Researcher: The target is a helix-turn-helix transcriptional regulator from Rhodobacterales: MGKNEQPLTEAIADCALISERELAMRWRCTTRTLQRWRAEDYGPHFLRLGGSIRYRLSDIVEYENRHRASPVSR

The starting antibody Fv, numbered sequentially along each chain, is: VH: QVQLQQSGAELVRPGASVTLSCKASGYTFDDYAIHWVKQTPVHGLEWIGTIEYLFGSAAYNQKFKGKAILTAGKSSSTAYMELRSLTSEDSAVYYCTGVDNGKYYWGQGTLVTVSA VL: DVVMTQTPLSLPVSLGDQASISCRSSQSVVYSGGNTFLHWYLQKPGQSPNLLIYKVSNRASGVPDRFSGSGSGTDFTLKISRVEAEDLGVYFCSQRRYGVTTFGGGTKLEIK

Structure prediction before any mutation:
């Protein structure tokens, strides 16, 4: 019960709602970057739930699919 | 404070391609985005696309897919827009624009004239 | 895509009059967390567009308080309480949703 429920609970959070920190880890960027992007309506659609920012995985994937790599030389 | 300096006016023939540039300075962070906007009397302002430096990715208005190609050089702080297969409908003023610390900046515009 | 429709296309006024410009969206532009990335710009002759109002009702730095924005959902309004000569030009609304920006067709504010 507990072990299965905890992994399921964490998997549900990962599948349904992803935290700002988790998205920053996925994209290998900082939470400050995500905050700036939200302030400028850049990046995936997000939810504000009780003062917390959450992202649906489907919205993250939609953003990723819409944005293609473009040549940006270093 | 941010400055966006655009390349000079272009007079080009139909069927050719042209590349416009937008040199940025004064941004607080180096992961900003540059947006490109077309202005004509008939259509007003139209967003063409956006290039961002975090991932080096671009997103496009569907109307401009295949017409515009956005690239950039991060170390030179310069965004580029190539316009392909020019026609008279591509004659316009083209702006680059961006945001830093809640402030909105526009380049001075580049006039492109496509003339036979 | 969200279509932005501005009315009127031309708005002749006398100096000192109140002016009202409407911008309507084809879909709601209220996004997650209640944010609405609806902005107003003024383009004076020979210049680039300049931001006046961001997120429906917030005046940009240096914009006089005679400019105000309001609205929600699909209907948005820019008001100028007392038109001055420096206010003449073309006004645009814009919205951004999922990184896609669309603009209204513009409203020319001009002297009668």
């Amino acid at each position: 019960m507990g072990k299965n429920e905890q992994p399921l609970t964490e998997a549900i959070a990962d599948c349904a709602l992803i935290s700002e920190r988790e998205l920053a880890m996925r994209w290998r960027c900082t939470t400050r970057t995500l905050q700036r992007w939200r302030a400028e309506d850049y990046g995936p659609h997000f939810l504000r739930l009780g003062g917390s920012i959450r992202y649906r995985l489907s919205d993250i994937v939609e953003y990723e699919n819409r944005h293609r790599a473009s040549p940006v030389s270093r | 404070q941010v400055q966006l300096q655009q390349s000079g006016a272009e007079l080009v023939r139909p069927g050719a391609s042209v590349t416009l540039s937008c040199k940025a300075s004064g941004y607080t962070f180096d992961d900003y985005a540059i947006h490109w906007v077309k202005q004509t009397p008939v259509h007003g302002l139209e967003w063409i696309g956006t290039i961002e430096y975090l991932f080096g990715s671009a997103a496009y208005n569907q109307k401009f897919k295949g017409k515009a190609i956005l690239t950039a050089g991060k170390s030179s702080s310069t965004a580029y827009m190539e316009l392909r297969s020019l026609t008279s409908e591509d004659s316009a003023v083209y702006y680059c624009t961006g945001v830093d610390n809640g402030k909105y900046y526009w380049g001075q515009g580049t006039l492109v004239t496509v003339s036979a | 895509d969200v279509v932005m429709t501005q009315t009127p296309l031309s708005l002749p006024v006398s100096l000192g009059d109140q002016a009202s410009i409407s911008c309507r969206s084809s879909q709601s532009v209220v996004y997650s967390g209640g944010n609405t990335f609806l902005h107003w710009y003024l383009q004076k002759p020979g210049q680039s567009p300049n931001l006046l109002i961001y997120k429906v009702s917030n005046r940009a730095s240096g914009v006089p308080d005679r400019f105000s924005g309001s609205g929600s959902g699909t209907d948005f309004t820019l008001k100028i309480s007392r038109v001055e000569a420096e206010d003449l030009g073309v006004y645009f609304c814009s919205q951004r949703r999922y990184g896609v920006t669309t603009f209204g067709g513009g409203t020319k504010l001009e002297i009668k």

Modeller: All structures and binding effects here are computed predictions, not measurements.

Researcher: What does VH p.Gly56Asp + VL p.Gly33Pro do?

Modeller: It underperforms in silico. VH Gly56, in CDR-H2, forms a backbone hydrogen bond with target Ser70, while VL Gly33, in CDR-L1, grazes target Phe46 and Arg48. The variant has no reliable pose; losing glycine's flexibility may strain either loop.

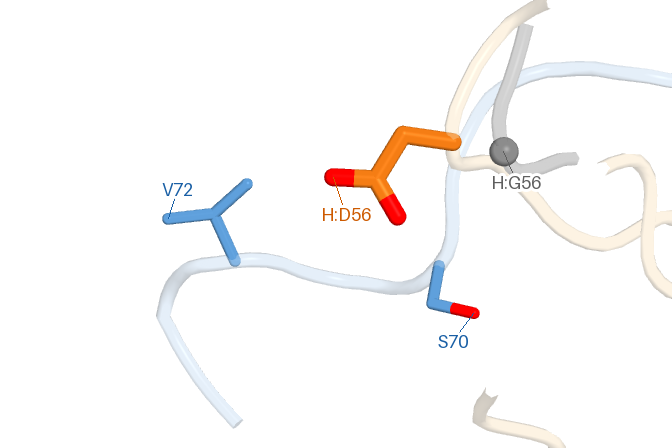
VH p.Gly56Asp beside target Ser70 and Val72, with the old side chain gray, the new orange and target residues blue. Here and below, any dashes link polar atoms that lie close in one sampled model; only those that persist from model to model count as bonds in the text.

Researcher: And VH p.His35Thr + VH p.Glu52Lys + VL p.Ser32Ile?

Modeller: The predicted effect is negative. The original VH residues both contact target Tyr42, and VL Ser32 hydrogen-bonds to target Phe46's backbone, which isoleucine's side chain cannot do. With the pose uncertain, no single cause emerges.

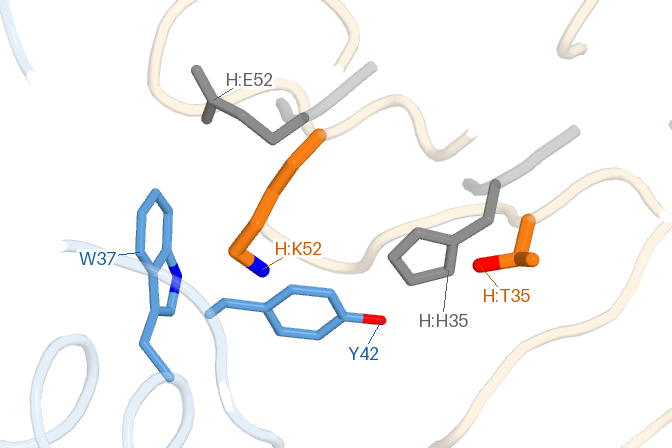
VH p.Glu52Lys + VH p.His35Thr near target Trp37 and Tyr42.

Researcher: What about VH p.Leu54Ile + VL p.Tyr98Gln?

Modeller: This outperforms the start in silico and becomes the incumbent. VH Ile54 keeps contact with target Trp37, while VH Phe55 takes over at target Cys29. In CDR-L3, VL Gln98 still lies against target His45 and adds a possibly helpful hydrogen bond to target Asp59.

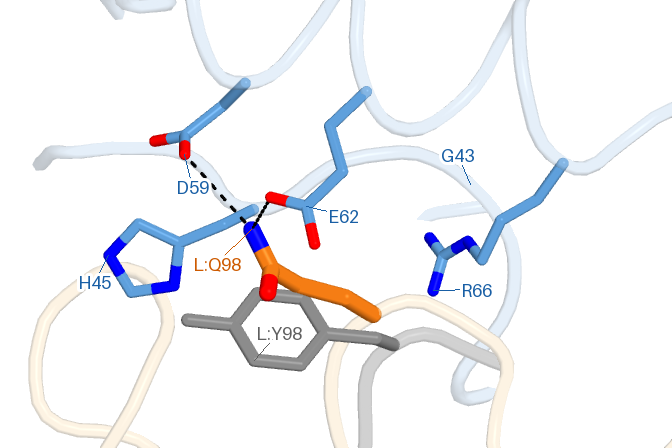
VL p.Tyr98Gln with target Gly43, His45, Asp59, Glu62 and Arg66.

Researcher: How does VH p.Asp100Phe + VL p.Gly33Asp + VL p.Arg96Tyr fare?

Modeller: It underperforms badly in silico, without a dependable pose. Removing VH Asp100 should relieve repulsion from target Glu40, but VL Gly33 and Arg96 hydrogen-bond to the backbones of target Phe46 and Asp41, respectively. Disturbing either might outweigh that relief.

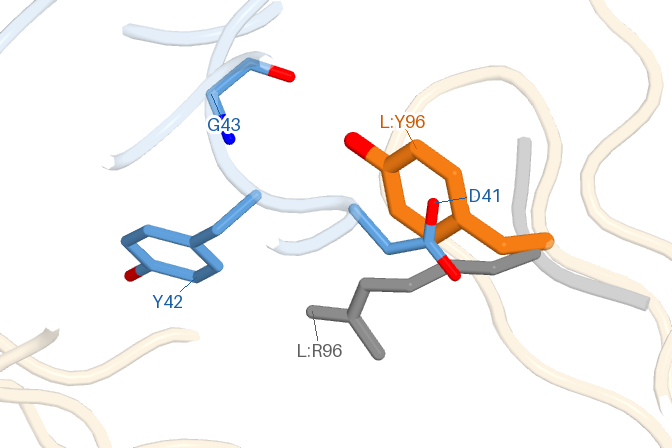
VL p.Arg96Tyr, overlaid on the earlier pose, near target Asp41, Tyr42 and Gly43.

Researcher: What happens with VH p.Asp31Glu?

Modeller: The predicted effect is strongly negative. VH Asp31, in CDR-H1, forms a salt bridge with Arg36 and hydrogen bonds with Thr33 and Trp37 on a target helix. Glutamate keeps the charge yet yields no trustworthy pose, suggesting that length matters too.

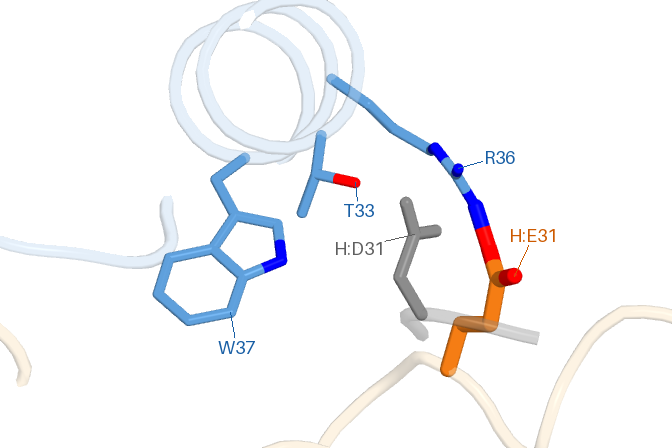
VH p.Asp31Glu beside target Thr33, Arg36 and Trp37.

Researcher: And VH p.Asp31Trp + VH p.Ala58Glu?

Modeller: In silico it falls far below the incumbent, and its placement is unresolved. Bulky, neutral tryptophan cannot replace the salt bridge. The other substitution might also disturb VH Ala58's backbone bond to target Arg68.

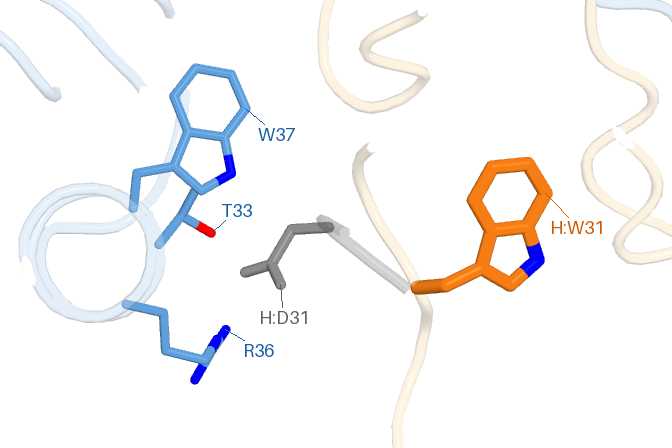
VH p.Asp31Trp, overlaid on the earlier pose, near target Thr33, Arg36 and Trp37.

Researcher: What comes of VH p.Phe29Tyr + VH p.Glu52Leu?

Modeller: The predicted effect is about neutral, so the incumbent stays. VH Tyr29 preserves the contact with target Arg36. VH Leu52 stays against target Trp37 and trades Tyr42 for His67, while several neighbouring CDR-H2 contacts disappear.

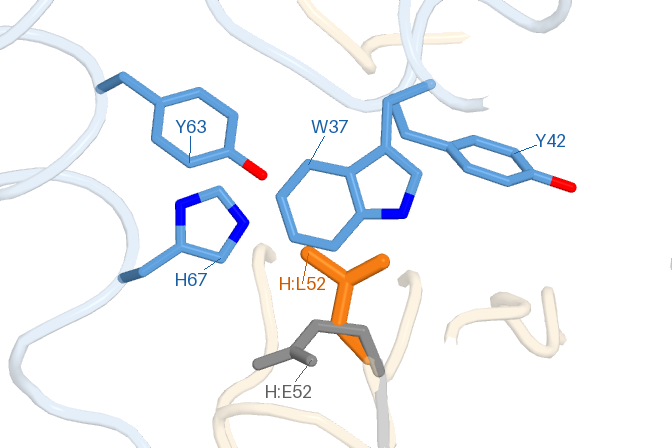
VH p.Glu52Leu among target Trp37, Tyr42, Tyr63 and His67.

Researcher: What about VL p.Arg97Asp?

Modeller: It underperforms in silico. VL Arg97 has no stable target contact; aspartate hydrogen-bonds to target His45 and, through backbone, Asp41, but sits near the latter's negative charge. The pose shifts and VH loses contacts with target Cys29, Tyr42 and Ser70, perhaps cancelling the gains.

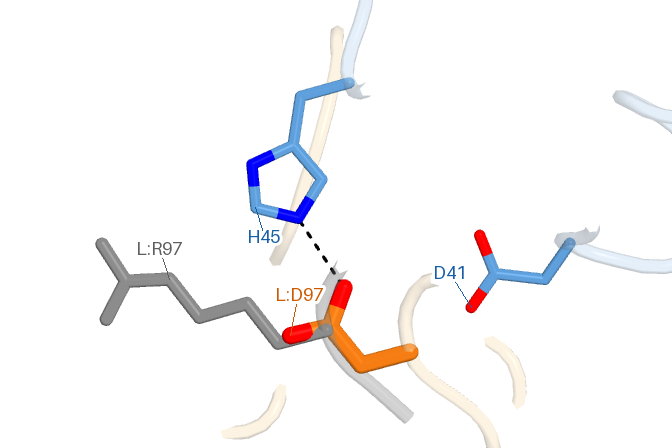
VL p.Arg97Asp beside target Asp41 and His45.

Researcher: And VH p.Tyr53Met + VL p.Arg97Asp?

Modeller: The pair outperforms in silico and is carried forward. VH Met53 gives up tyrosine's faint contact with target Val72, and VH framework Ala72 releases the target's tail. VL Asp97 makes the same hydrogen bonds and also nestles against target His45, while VH Glu52 bonds to target Tyr63. Since aspartate alone loses, methionine appears to matter, perhaps by letting the interface resettle.

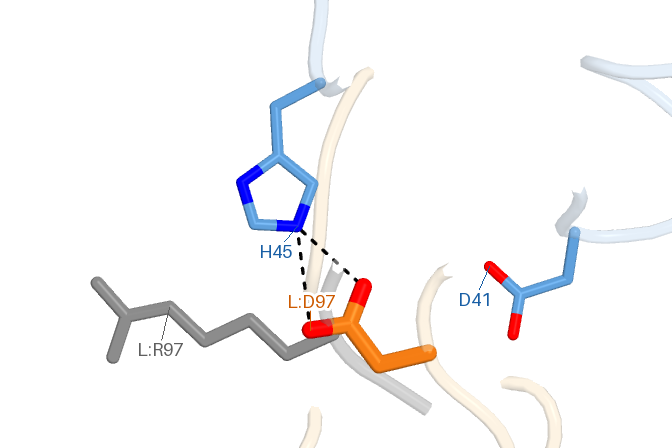
VL p.Arg97Asp with target Asp41 and His45.

Researcher: What does VH p.Phe29Tyr do alone?

Modeller: Its predicted effect is positive, and it joins the incumbent. Either ring rests against target Arg36, so the contacts do not explain the gain.

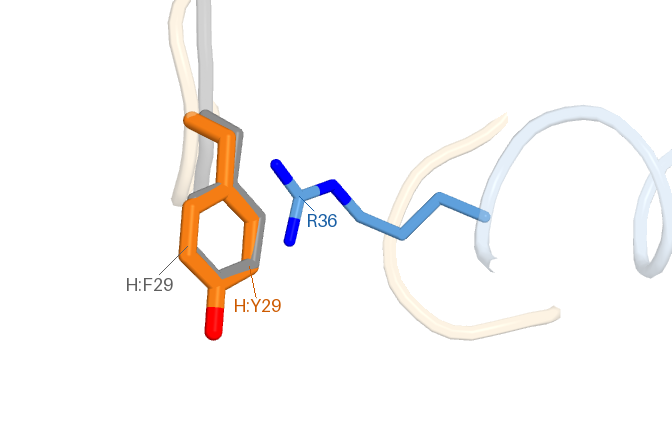
VH p.Phe29Tyr beside target Arg36.

Researcher: How about VH p.His35Phe + VH p.Glu52Leu + VL p.Val100Glu?

Modeller: This outperforms in silico, and all three are kept. VH Phe35 maintains contact with target Tyr42. VH Leu52 sacrifices glutamate's hydrogen bonds but fits among target Trp37, Tyr63 and His67, whose rings plausibly suit a nonpolar side chain. VL Glu100 forms a salt bridge with target Arg66, where valine had no lasting contact, and VL Arg96 gains one with target Glu40. The credit cannot be divided.

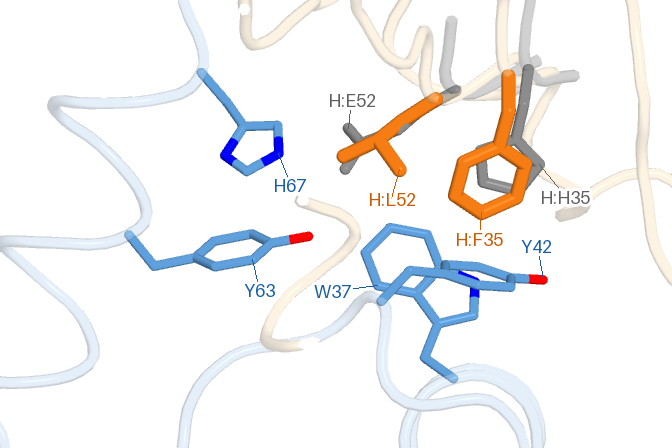
VH p.Glu52Leu + VH p.His35Phe among target Trp37, Tyr42, Tyr63 and His67.

Researcher: What follows from VH p.Ser57Gly + VL p.Arg96Pro?

Modeller: The predicted effect is strongly negative. Glycine only brushes target His67, where VH Ser57 sits snugly. Proline loses VL Arg96's salt bridge and hydrogen bond to target Glu40, a likely cost against this acidic patch.

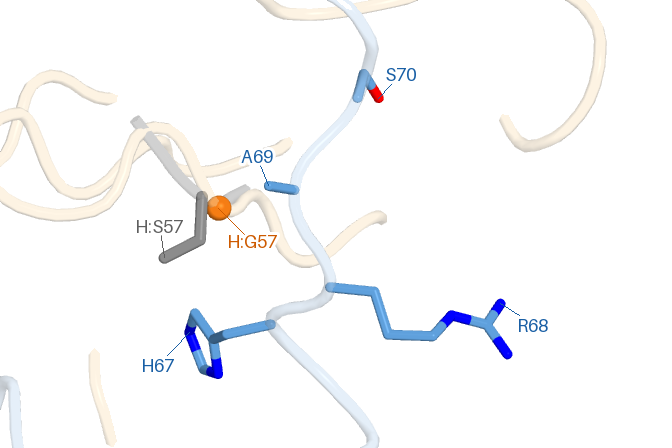
VH p.Ser57Gly near target His67, Arg68, Ala69 and Ser70.

Researcher: And VH p.Val99Leu + VL p.Asp97Gln?

Modeller: It underperforms in silico. In CDR-H3, the longer VH Leu99 reaches target Tyr42 as well as Glu40. VL Gln97 removes the repulsion from target Asp41 but loses the hydrogen bond to target His45, and VL Arg96's salt bridge disappears. Those losses may dominate.

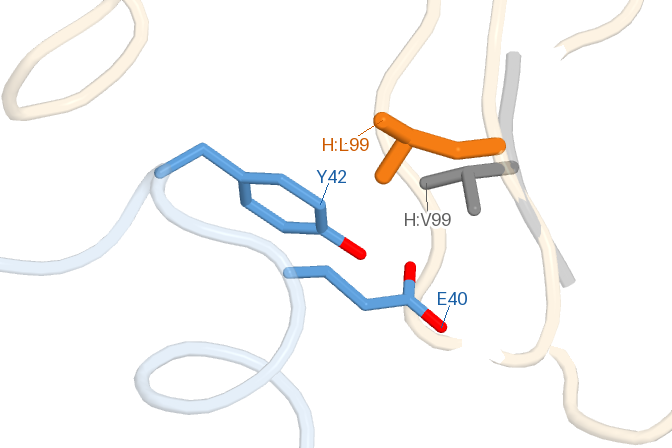
VH p.Val99Leu beside target Glu40 and Tyr42.

Researcher: What about VH p.Asp31Gln + VL p.Gln98Asn?

Modeller: In silico it underperforms by a wide margin. VH Gln31 retains the hydrogen bonds but cannot form a salt bridge with target Arg36. The shorter VL Asn98 bonds to target Arg66, yet loses contact with target Pro44 and Tyr63 and the hydrogen bond to His45. Either could be costly.

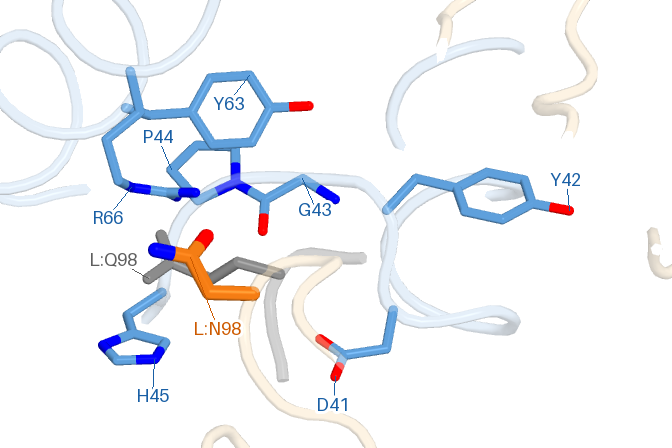
VL p.Gln98Asn near target Asp41 through His45, Tyr63 and Arg66.

Researcher: How does VH p.Ala33Pro + VL p.Thr101Ile fare?

Modeller: The predicted effect is positive, making this the incumbent. VH Pro33 meets target Tyr42 as alanine does, and neither residue at VL 101 engages the target steadily. VL Gln98 gains contact with target Gly43, while CDR-H3 loses contacts with target Glu40. Proline may stiffen CDR-H1, but the contacts offer no clear explanation.

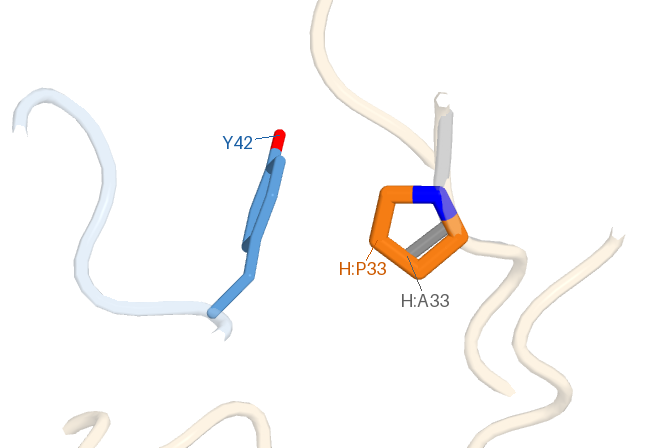
VH p.Ala33Pro beside target Tyr42.

Researcher: And VH p.Asp31Tyr + VH p.Leu52Phe?

Modeller: The predicted effect is large and negative. VH Tyr31 touches target Thr33 and Arg36 without aspartate's hydrogen bond to the first or salt bridge to the second. VH Phe52 loses target Tyr63, and VH Ile54 loses target Trp37. New backbone bonds to the target's tail apparently fail to compensate.

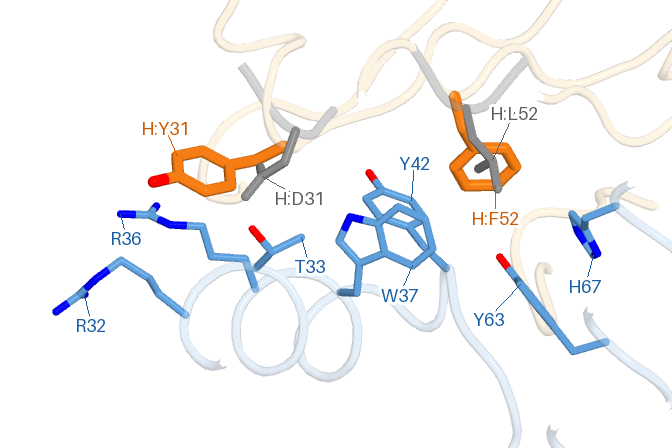
VH p.Asp31Tyr + VH p.Leu52Phe near target Arg32, Thr33, Arg36, Trp37, Tyr42, Tyr63 and His67.

Researcher: What does VH p.Ile54Pro + VL p.Arg96Ser do?

Modeller: It underperforms heavily in silico. VH Pro54 leaves target Trp37, and VL Ser96 replaces arginine's bonds to target Glu40 with a hydrogen bond to target Asp41. VH Phe35 and Leu52 also lose aromatic partners, so the damage may be widespread.

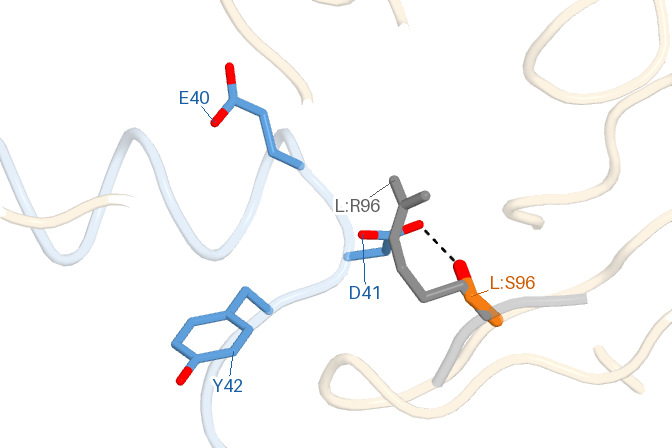
VL p.Arg96Ser near target Glu40, Asp41 and Tyr42.

Researcher: Which design is best overall?

Modeller: The incumbent completed by VH p.Ala33Pro + VL p.Thr101Ile, which far outperforms the start in silico and has a confidently predicted interface: VH: QVQLQQSGAELVRPGASVTLSCKASGYTYDDYPIFWVKQTPVHGLEWIGTILMIFGSAAYNQKFKGKAILTAGKSSSTAYMELRSLTSEDSAVYYCTGVDNGKYYWGQGTLVTVSA VL: DVVMTQTPLSLPVSLGDQASISCRSSQSVVYSGGNTFLHWYLQKPGQSPNLLIYKVSNRASGVPDRFSGSGSGTDFTLKISRVEAEDLGVYFCSQRDQGEITFGGGTKLEIK

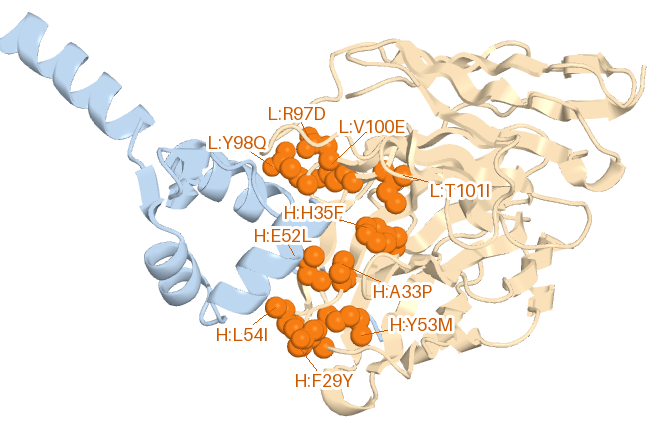
The final complex, with the target pale blue, the binder pale orange and side chains differing from the start as orange spheres.

Researcher: What does this target want from a binder?

Modeller: The predictions favor a short acid at VH 31, facing target Thr33 and Arg36, with tyrosine nearby at VH 29. They favor nonpolar cover for the target's aromatic face: VH Pro33 and Phe35 at Tyr42, VH Leu52 among Trp37, Tyr63 and His67, and VH Ile54 and Phe55 at Trp37.

CDR-L3 supplies the polar partners: VL Arg96 for target Glu40, VL Gln98 along the target's Asp41 to His45 loop, and VL Glu100 for target Arg66. VL Asp97, at target His45, is favored only with VH Met53 present.

The predictions argue against lengthening or neutralizing VH Asp31, replacing VL Arg96, shortening VL Gln98 or enlarging VH Leu52. Of these, only lengthening VH Asp31 is tested alone, so the other cautions are less certain.